Client: Which surface of the Vibrio cholerae ribosome association toxin RatA does this minibinder cover?

Consultant: It covers two strands, the turn between them and a neighboring helix. All structures and changes in binding discussed here are predictions, not measurements.

Client: The target sequence is: MKQVSRSALVSFSAEQMFHLVNDVARYPEFLPGCSGSCVLEQSEAHMVASVDVSKAGISKTFTTSNQLTPGVSIAMSLVDGPFKTLRGGWFFTPLDEAACKVELRLEFEFSSKMIELAFGKIFNELTSNMVNAFTRRAKQVYGE

The 88-residue starting binder is: GLSQEEEDALFMAEIKAHIRAAMEEEGEKIREMKRNGESEAAIQEILDEFAIMAGLKPNAPKIVGSFSPEVKRIFKEAYLKLLEILNQ

A model of the two together, with the target as the first chain:
Amino acid sequence: MKQVSRSALVSFSAEQMFHLVNDVARYPEFLPGCSGSCVLEQSEAHMVASVDVSKAGISKTFTTSNQLTPGVSIAMSLVDGPFKTLRGGWFFTPLDEAACKVELRLEFEFSSKMIELAFGKIFNELTSNMVNAFTRRAKQVYGE
Amino acid sequence: GLSQEEEDALFMAEIKAHIRAAMEEEGEKIREMKRNGESEAAIQEILDEFAIMAGLKPNAPKIVGSFSPEVKRIFKEAYLKLLEILNQ
């Protein structure tokens, strides 16, 4: 079982950061390693979305089912992708009206050792850098 | 700093090295399994993992279809080396 846990303190509200992270259709504009995305289903409480990850001629798609608690959390579970298991999510904790803690927590296991050899480095780099990428995007979208 | 092409080349070289190291480890395992008289089916499972990743098997996982030809070729080279070891 592999784990990712990353966090940052940002000078943007929990609601702002939730909306930014939940805007999966925009990921290819700024997320390094993301070559495409698609929102397959969406409601106020749920989203099914796919993300295309590519680097150095290797391209993979994974699809998650996301349970949404607006301004609070995005709980992710695997629908399809190169994993036996994947679960976790995003968590947004208000520090005050204009600041929050943004966290990404994932637990996962690749479908096989061979898939881990071919894809593992790409996925680890993507997920390790996601919080910083959203922090930079928030400044671009909301900041001055 | 490195250009994007240089960074991509180093990233791919690392992946290739990991695949080749796994092949060498499995090759030594196959030699031991042969000496110990283990089943041909157990040895074939090892070979099949590389063949599947090389795109040589029907019904390969969808992720294999999105690998570049270069990655599939590296797995195919590994598969062929393991076949040599098995047939020796």
């Amino acid at each position: 079982m592999k784990q990712v846990s990353r966090s940052a303190l940002v000078s943007f509200s929990a609601e702002q950061m939730f909306h930014l992270v939940n805007d999966v259709a925009r990921y290819p504009e700024f997320l390094p390693g993301c070559s495409g995305s698609c929102v397959l289903e969406q409601s106020e409480a749920h989203m099914v979305a796919s993300v295309d990850v590519s680097k150095a001629g290797i391209s993979k798609t994974f699809t998650t089912s996301n349970q949404l608690t607006p301004g609070v959390s995005i709980a992710m579970s695997l629908v399809d992708g190169p994993f036996k298991t994947l679960r976790g999510g995003w968590f947004f904790t208000p520090l005050d009206e204009a600041a929050c803690k943004v966290e990404l927590r994932l637990e996962f296991e690749f479908s096989s050792k061979m898939i881990e050899l071919a894809f593992g480095k790409i996925f680890n780099e993507l997920t390790s850098n996601m919080v910083n990428a959203f922090t930079r995007r928030a400044k671009q979208v909301y900041g001055e | 700093g490195l250009s994007q092409e240089e960074e991509d080349a180093l990233f791919m070289a690392e992946i290739k090295a990991h695949i080749r190291a796994a092949m060498e480890e499995e090759g030594e395992k196959i030699r031991e399994m042969k000496r110990n008289g283990e089943s041909e089916a157990a040895i074939q499972e090892i070979l099949d993992e590389f063949a599947i990743m090389a795109g040589l098997k029907p019904n390969a996982p969808k992720i294999v279809g999105s690998f570049s030809p270069e990655v599939k070729r590296i797995f195919k080279e590994a598969y062929l080396k393991l076949l040599e070891i098995l047939n020796q």

The first candidate has M12F and E14Q in binder helix 1 and E49L in helix 2. How does it fare?

Consultant: The start has no reliable placement on the target, so the old contacts are unknown. Computed binding goes down, and the start remains our baseline, the best design so far. The candidate cannot be placed either, which leaves the drop unexplained.

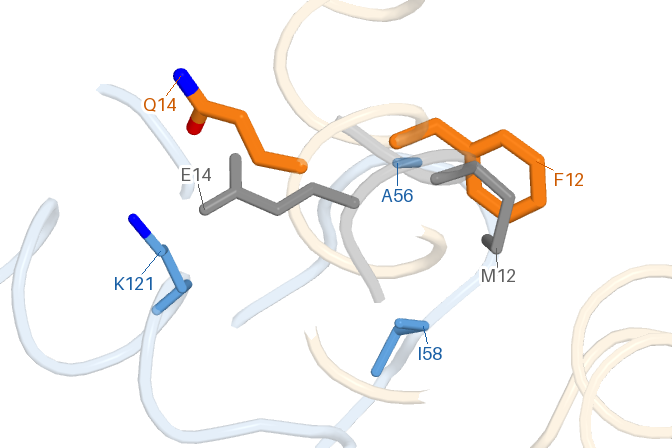
M12F and E14Q near target A56, I58 and K121, with old side chains gray, new ones orange and target residues blue. Dashes in these pictures mark polar contacts in a single prediction; the text goes by what most predictions agree on, which may be fewer bonds.

Client: What about I15L, in helix 1?

Consultant: The contacts of I15 are likewise unknown. Computed binding goes up slightly, making this the baseline. L15 grazes target I58, L117 and A118, so leucine's shape may suit that nonpolar patch a little better.

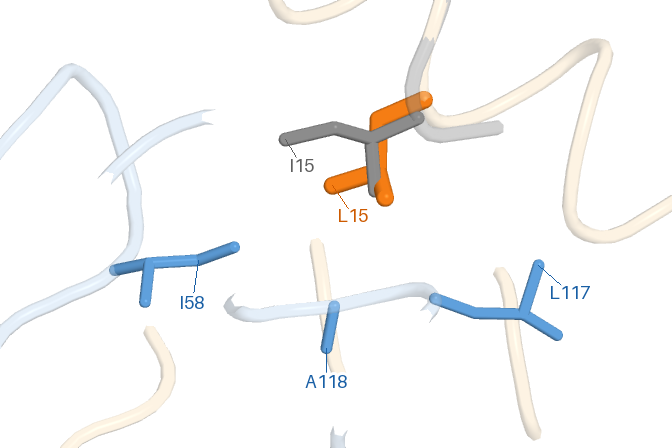
I15L near target I58, L117 and A118.

Client: And D8Y with F11M, in the same helix?

Consultant: D8 rests on target A56, and F11 on K55, A56, I58, K121 and I122. The pair is predicted to be damaging, and the binder's position becomes uncertain. Losing a ring that spans the target's strands and helix could matter, but neither mutation is isolated.

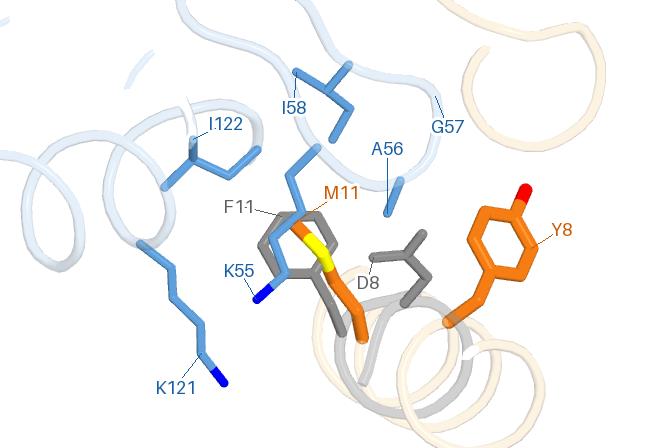
D8Y and F11M near target K55, A56, I58, K121 and I122.

Client: How about E25K in helix 1 with F75W in helix 4?

Consultant: E25 forms a salt bridge with target K113, and F75 lies against A118. The pair is predicted to be tolerated, with essentially no change, so the baseline stays. Without a dependable pose, contacts cannot explain why a reversed charge and a larger ring make so little difference.

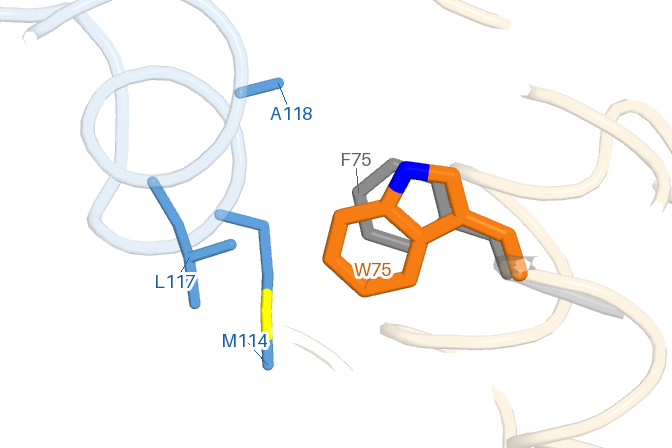
F75W near target M114, L117 and A118.

Client: What do S66Q and S68L do in the binder's loop?

Consultant: S66 hydrogen-bonds to the backbone of target S59, while S68 pairs backbone to backbone with G57. Computed binding falls, and no clear pose emerges. Glutamine may be too long to keep serine's bond, though the two mutations cannot be separated here.

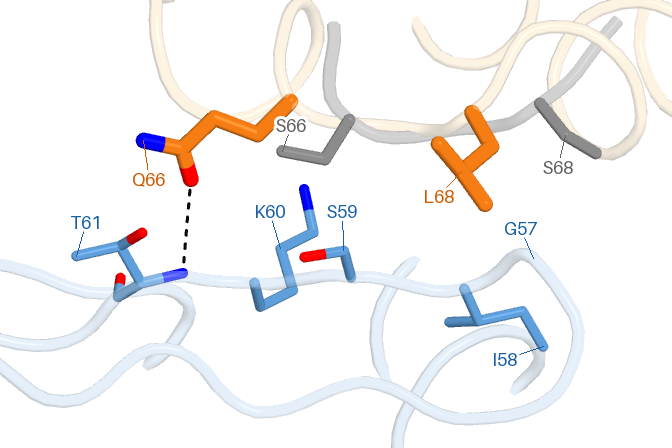
S66Q and S68L near target G57, I58, S59 and K60.

Client: Suppose S68L comes with Q4E and E14Q, both in helix 1?

Consultant: Q4 brushes target K55, E14 forms a salt bridge with K121, and S68 bonds to G57. Computed binding goes up greatly, and all three enter the baseline. E4 has no lasting contact, Q14 only skims K121, and L68 keeps the backbone bond, which needs no particular side chain. Binder I63 and S66 gain backbone hydrogen bonds to target K60 and S59, and binder I19 meets L117, though some packing is lost elsewhere. A better-seated binder may be the reason, but no single mutation can take the credit.

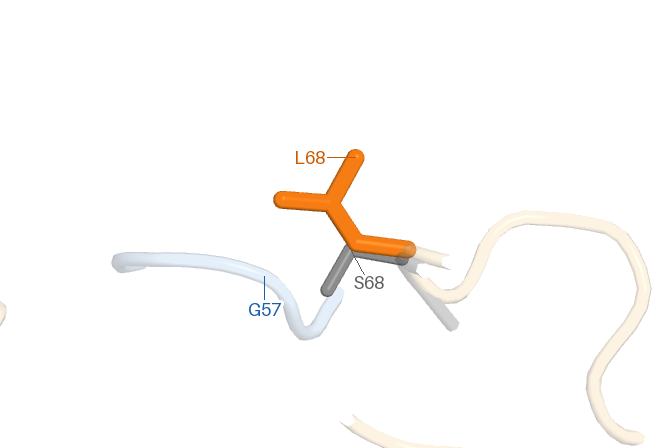
S68L beside target G57.

Client: What happens with H18F in helix 1 and V71Y in helix 4?

Consultant: H18 lightly touches target L117, and V71 sits against G57 and I58. Together they are predicted to be severely damaging, with no trustworthy pose. Tyrosine may be too bulky for the target's turn, although H18F could contribute.

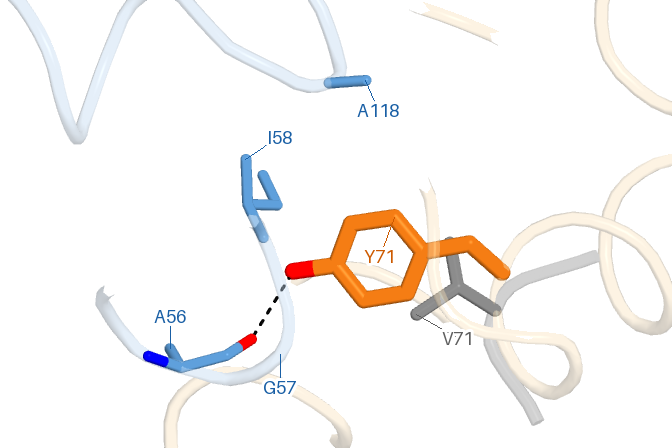
V71Y near target A56, G57, I58 and A118.

Client: And I19V alone, in helix 1?

Consultant: I19 leans on target L117. Computed binding goes down. The shorter valine only just reaches L117, and binder F11 trades target K55 and I58 for G57 and F119. In this baseline, the extra methyl group may help hold the helix in position.

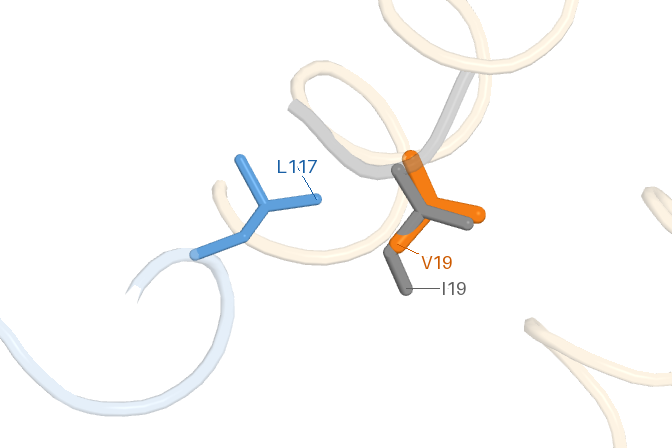
I19V beside target L117.

Client: What about F50M, in helix 2?

Consultant: F50 presses on target M114. There is a large drop in computed binding. M50 still meets M114, but binder F11 loses I58, and binder S66 loses its hydrogen bonds with S59. The rigid ring probably supports the whole arrangement in a way flexible methionine cannot.

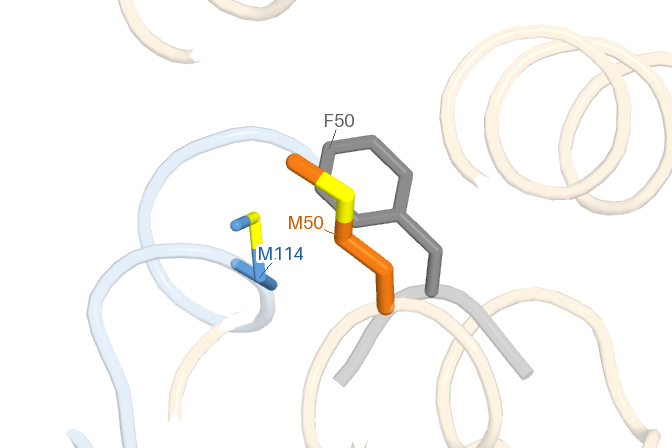
F50M beside target M114.

Client: How does M12L in helix 1 fare alongside the reversions Q14E and L68S?

Consultant: M12 contacts target A56, Q14 skims K121, and L68 bonds to G57. This combination is predicted to be damaging. L12 and S68 keep those contacts, and E14 regains its salt bridge. Other contacts shift, and the losses may outweigh the gains: binder F11 leaves K55, I19 leaves L117, and I63 loses its backbone bond to K60.

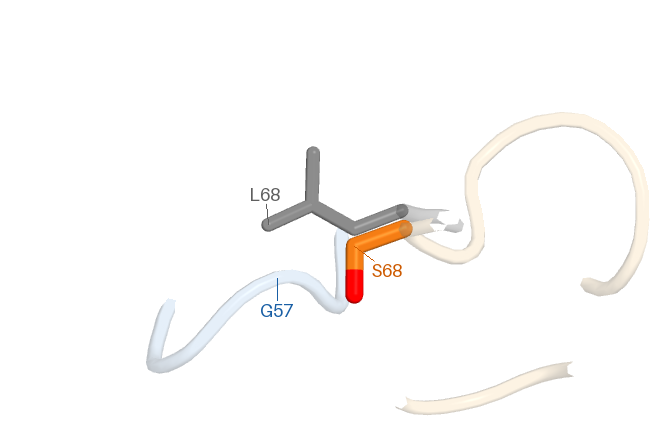
L68S beside target G57.

Client: What does S66L do by itself?

Consultant: This loop serine hydrogen-bonds with target S59 through both its backbone and its side chain. Computed binding goes down sharply, and the binder has no settled position. As with the S66Q candidate, the result suggests that a small hydroxyl side chain belongs against this strand.

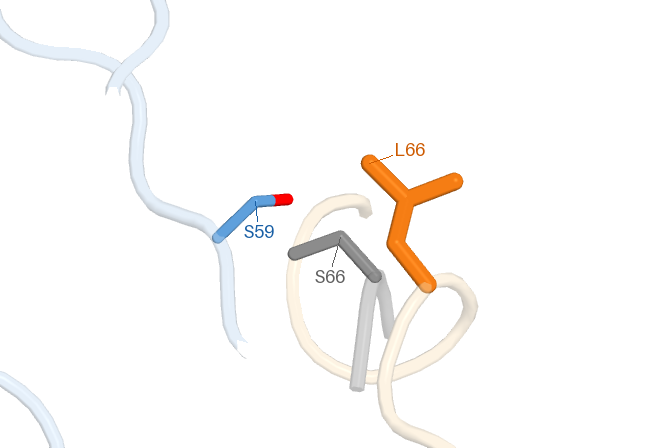
S66L beside target S59.

Client: And F11W?

Consultant: F11 nestles among target K55, A56, I58 and I122. The mutation is predicted to be damaging. W11 reaches K121 and E125 but gives up I58, and binder M12 loses A56. The larger ring seems to sit toward the target's charged helix residues at the expense of nonpolar packing.

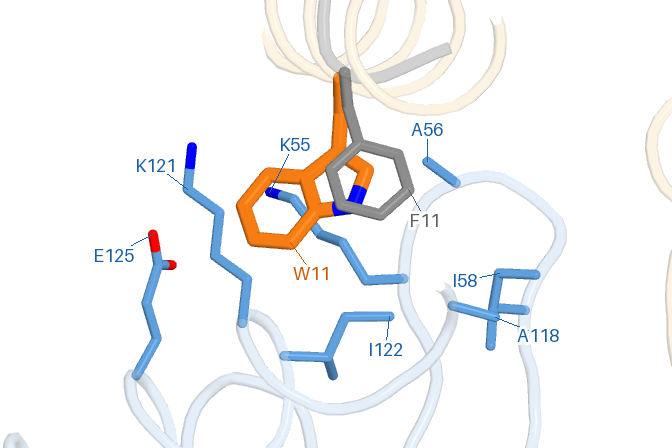
F11W near target K55, A56, I58, K121, I122 and E125.

Client: What about E26W in helix 1 with V71E?

Consultant: E26 is in slight contact with target K113, and V71 covers G57 and I58. Computed binding falls steeply, leaving no reliable pose. Burying a charge against the turn is a plausible cause. Both candidates that replace V71 fare badly, but each carries a second mutation.

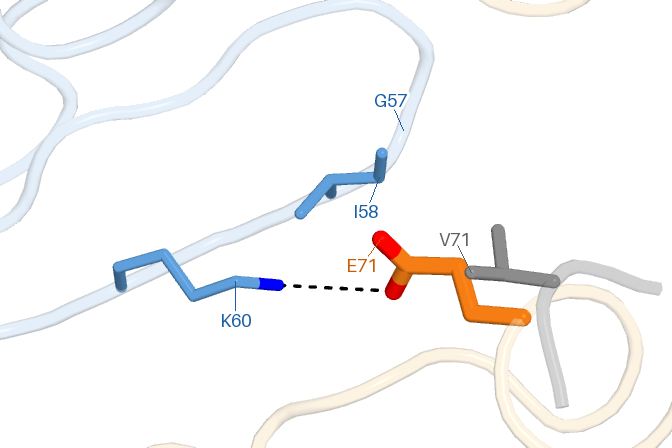
V71E near target G57, I58 and K60.

Client: How does F67L, in the loop, turn out?

Consultant: F67 lies across target I58 and K60. Leucine is predicted to be highly damaging, and the complex becomes ill-defined. It probably cannot cover both the isoleucine and the lysine's hydrocarbon stem as a broad ring does.

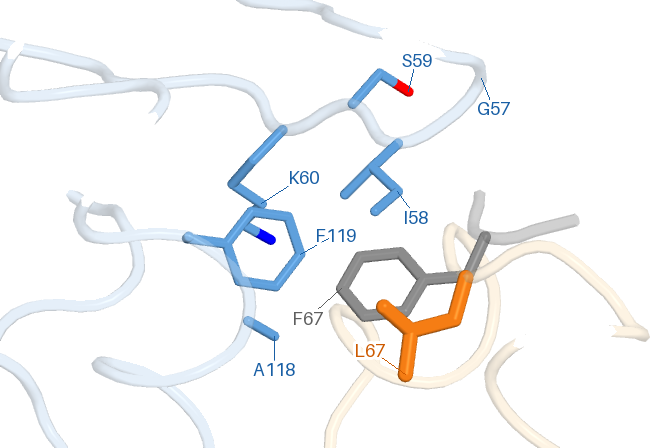
F67L near target I58, K60, A118 and F119.

Client: What if Q14E and L68S come with H18E?

Consultant: Q14 and H18 lightly touch target K121 and L117, respectively, and L68 bonds to G57. The set is predicted to be advantageous and becomes the baseline. E14 and E18 both form salt bridges with K121, E18 also rests on L117, and S68 keeps the backbone bond. The same reversions lose ground when paired with M12L, which points to H18E, perhaps because it adds a second negative charge beside the lysine.

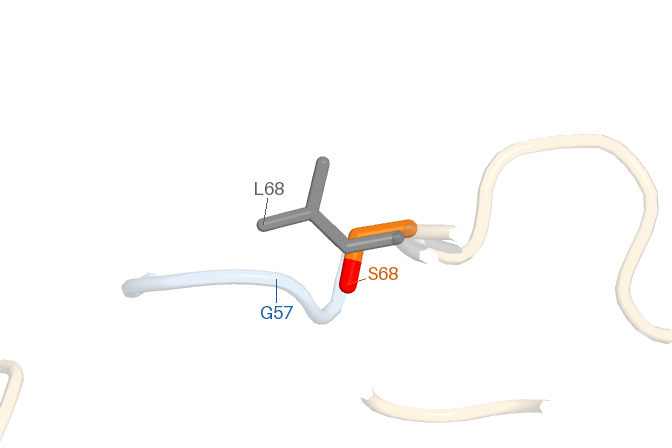
L68S beside target G57.

Client: And M12L together with I19V?

Consultant: M12 sits on target A56, and I19 on L117. Computed binding goes up, so both join the baseline. L12 keeps A56, V19 has no persistent contact, and binder L15 and E18 lose I58 and L117, respectively. These contacts do not explain the gain. Each mutation appears in an earlier losing candidate, so their effects seem to depend on the surrounding sequence.

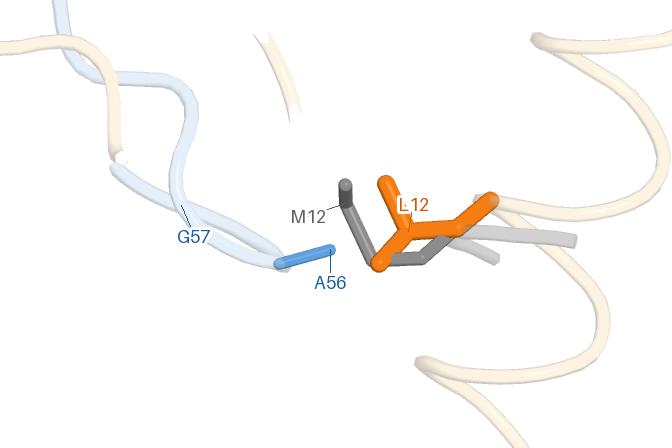
M12L near target A56 and G57.

Client: Which design is best overall?

Consultant: That latest baseline, which differs from the start by Q4E, M12L, I15L, H18E and I19V. Its computed binding is far higher than the start's, and its interface is confidently predicted. Its sequence is: GLSEEEEDALFLAELKAEVRAAMEEEGEKIREMKRNGESEAAIQEILDEFAIMAGLKPNAPKIVGSFSPEVKRIFKEAYLKLLEILNQ

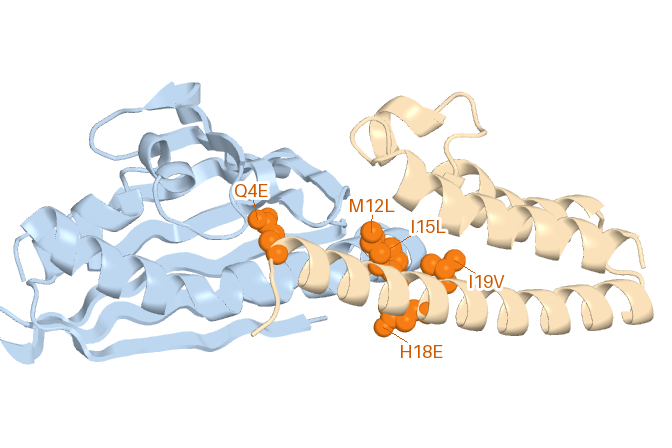
The final complex, with the target pale blue, the binder pale orange and side chains that differ from the start as orange spheres.

Client: So what does this target want from a binder?

Consultant: The predictions favor a nonpolar center built on phenylalanines: binder F11 against target K55, A56, I58 and I122, F50 against M114, and F67 across I58 and K60. Binder M53 and F75 add cover on the target's helix, while L12 and the compact V71 flank its turn.

They also favor hydrogen bonds along the target's turn and strand, from binder I63 to K60, S66 to S59 and S68 to G57. Position 66 appears to need serine, whereas 68 bonds through its backbone and can also be leucine. Around the rim, acidic side chains meet the target's lysines: binder D8 with K55, E14 and E18 with K121, and E25 with K113, though that last bridge seems dispensable.

The predictions argue against tryptophan at binder position 11, losing the ring at 50 or 67, a larger side chain at 66 and, less certainly, bulk or charge at 71. Positions 12 and 19 are best judged together with their neighbors.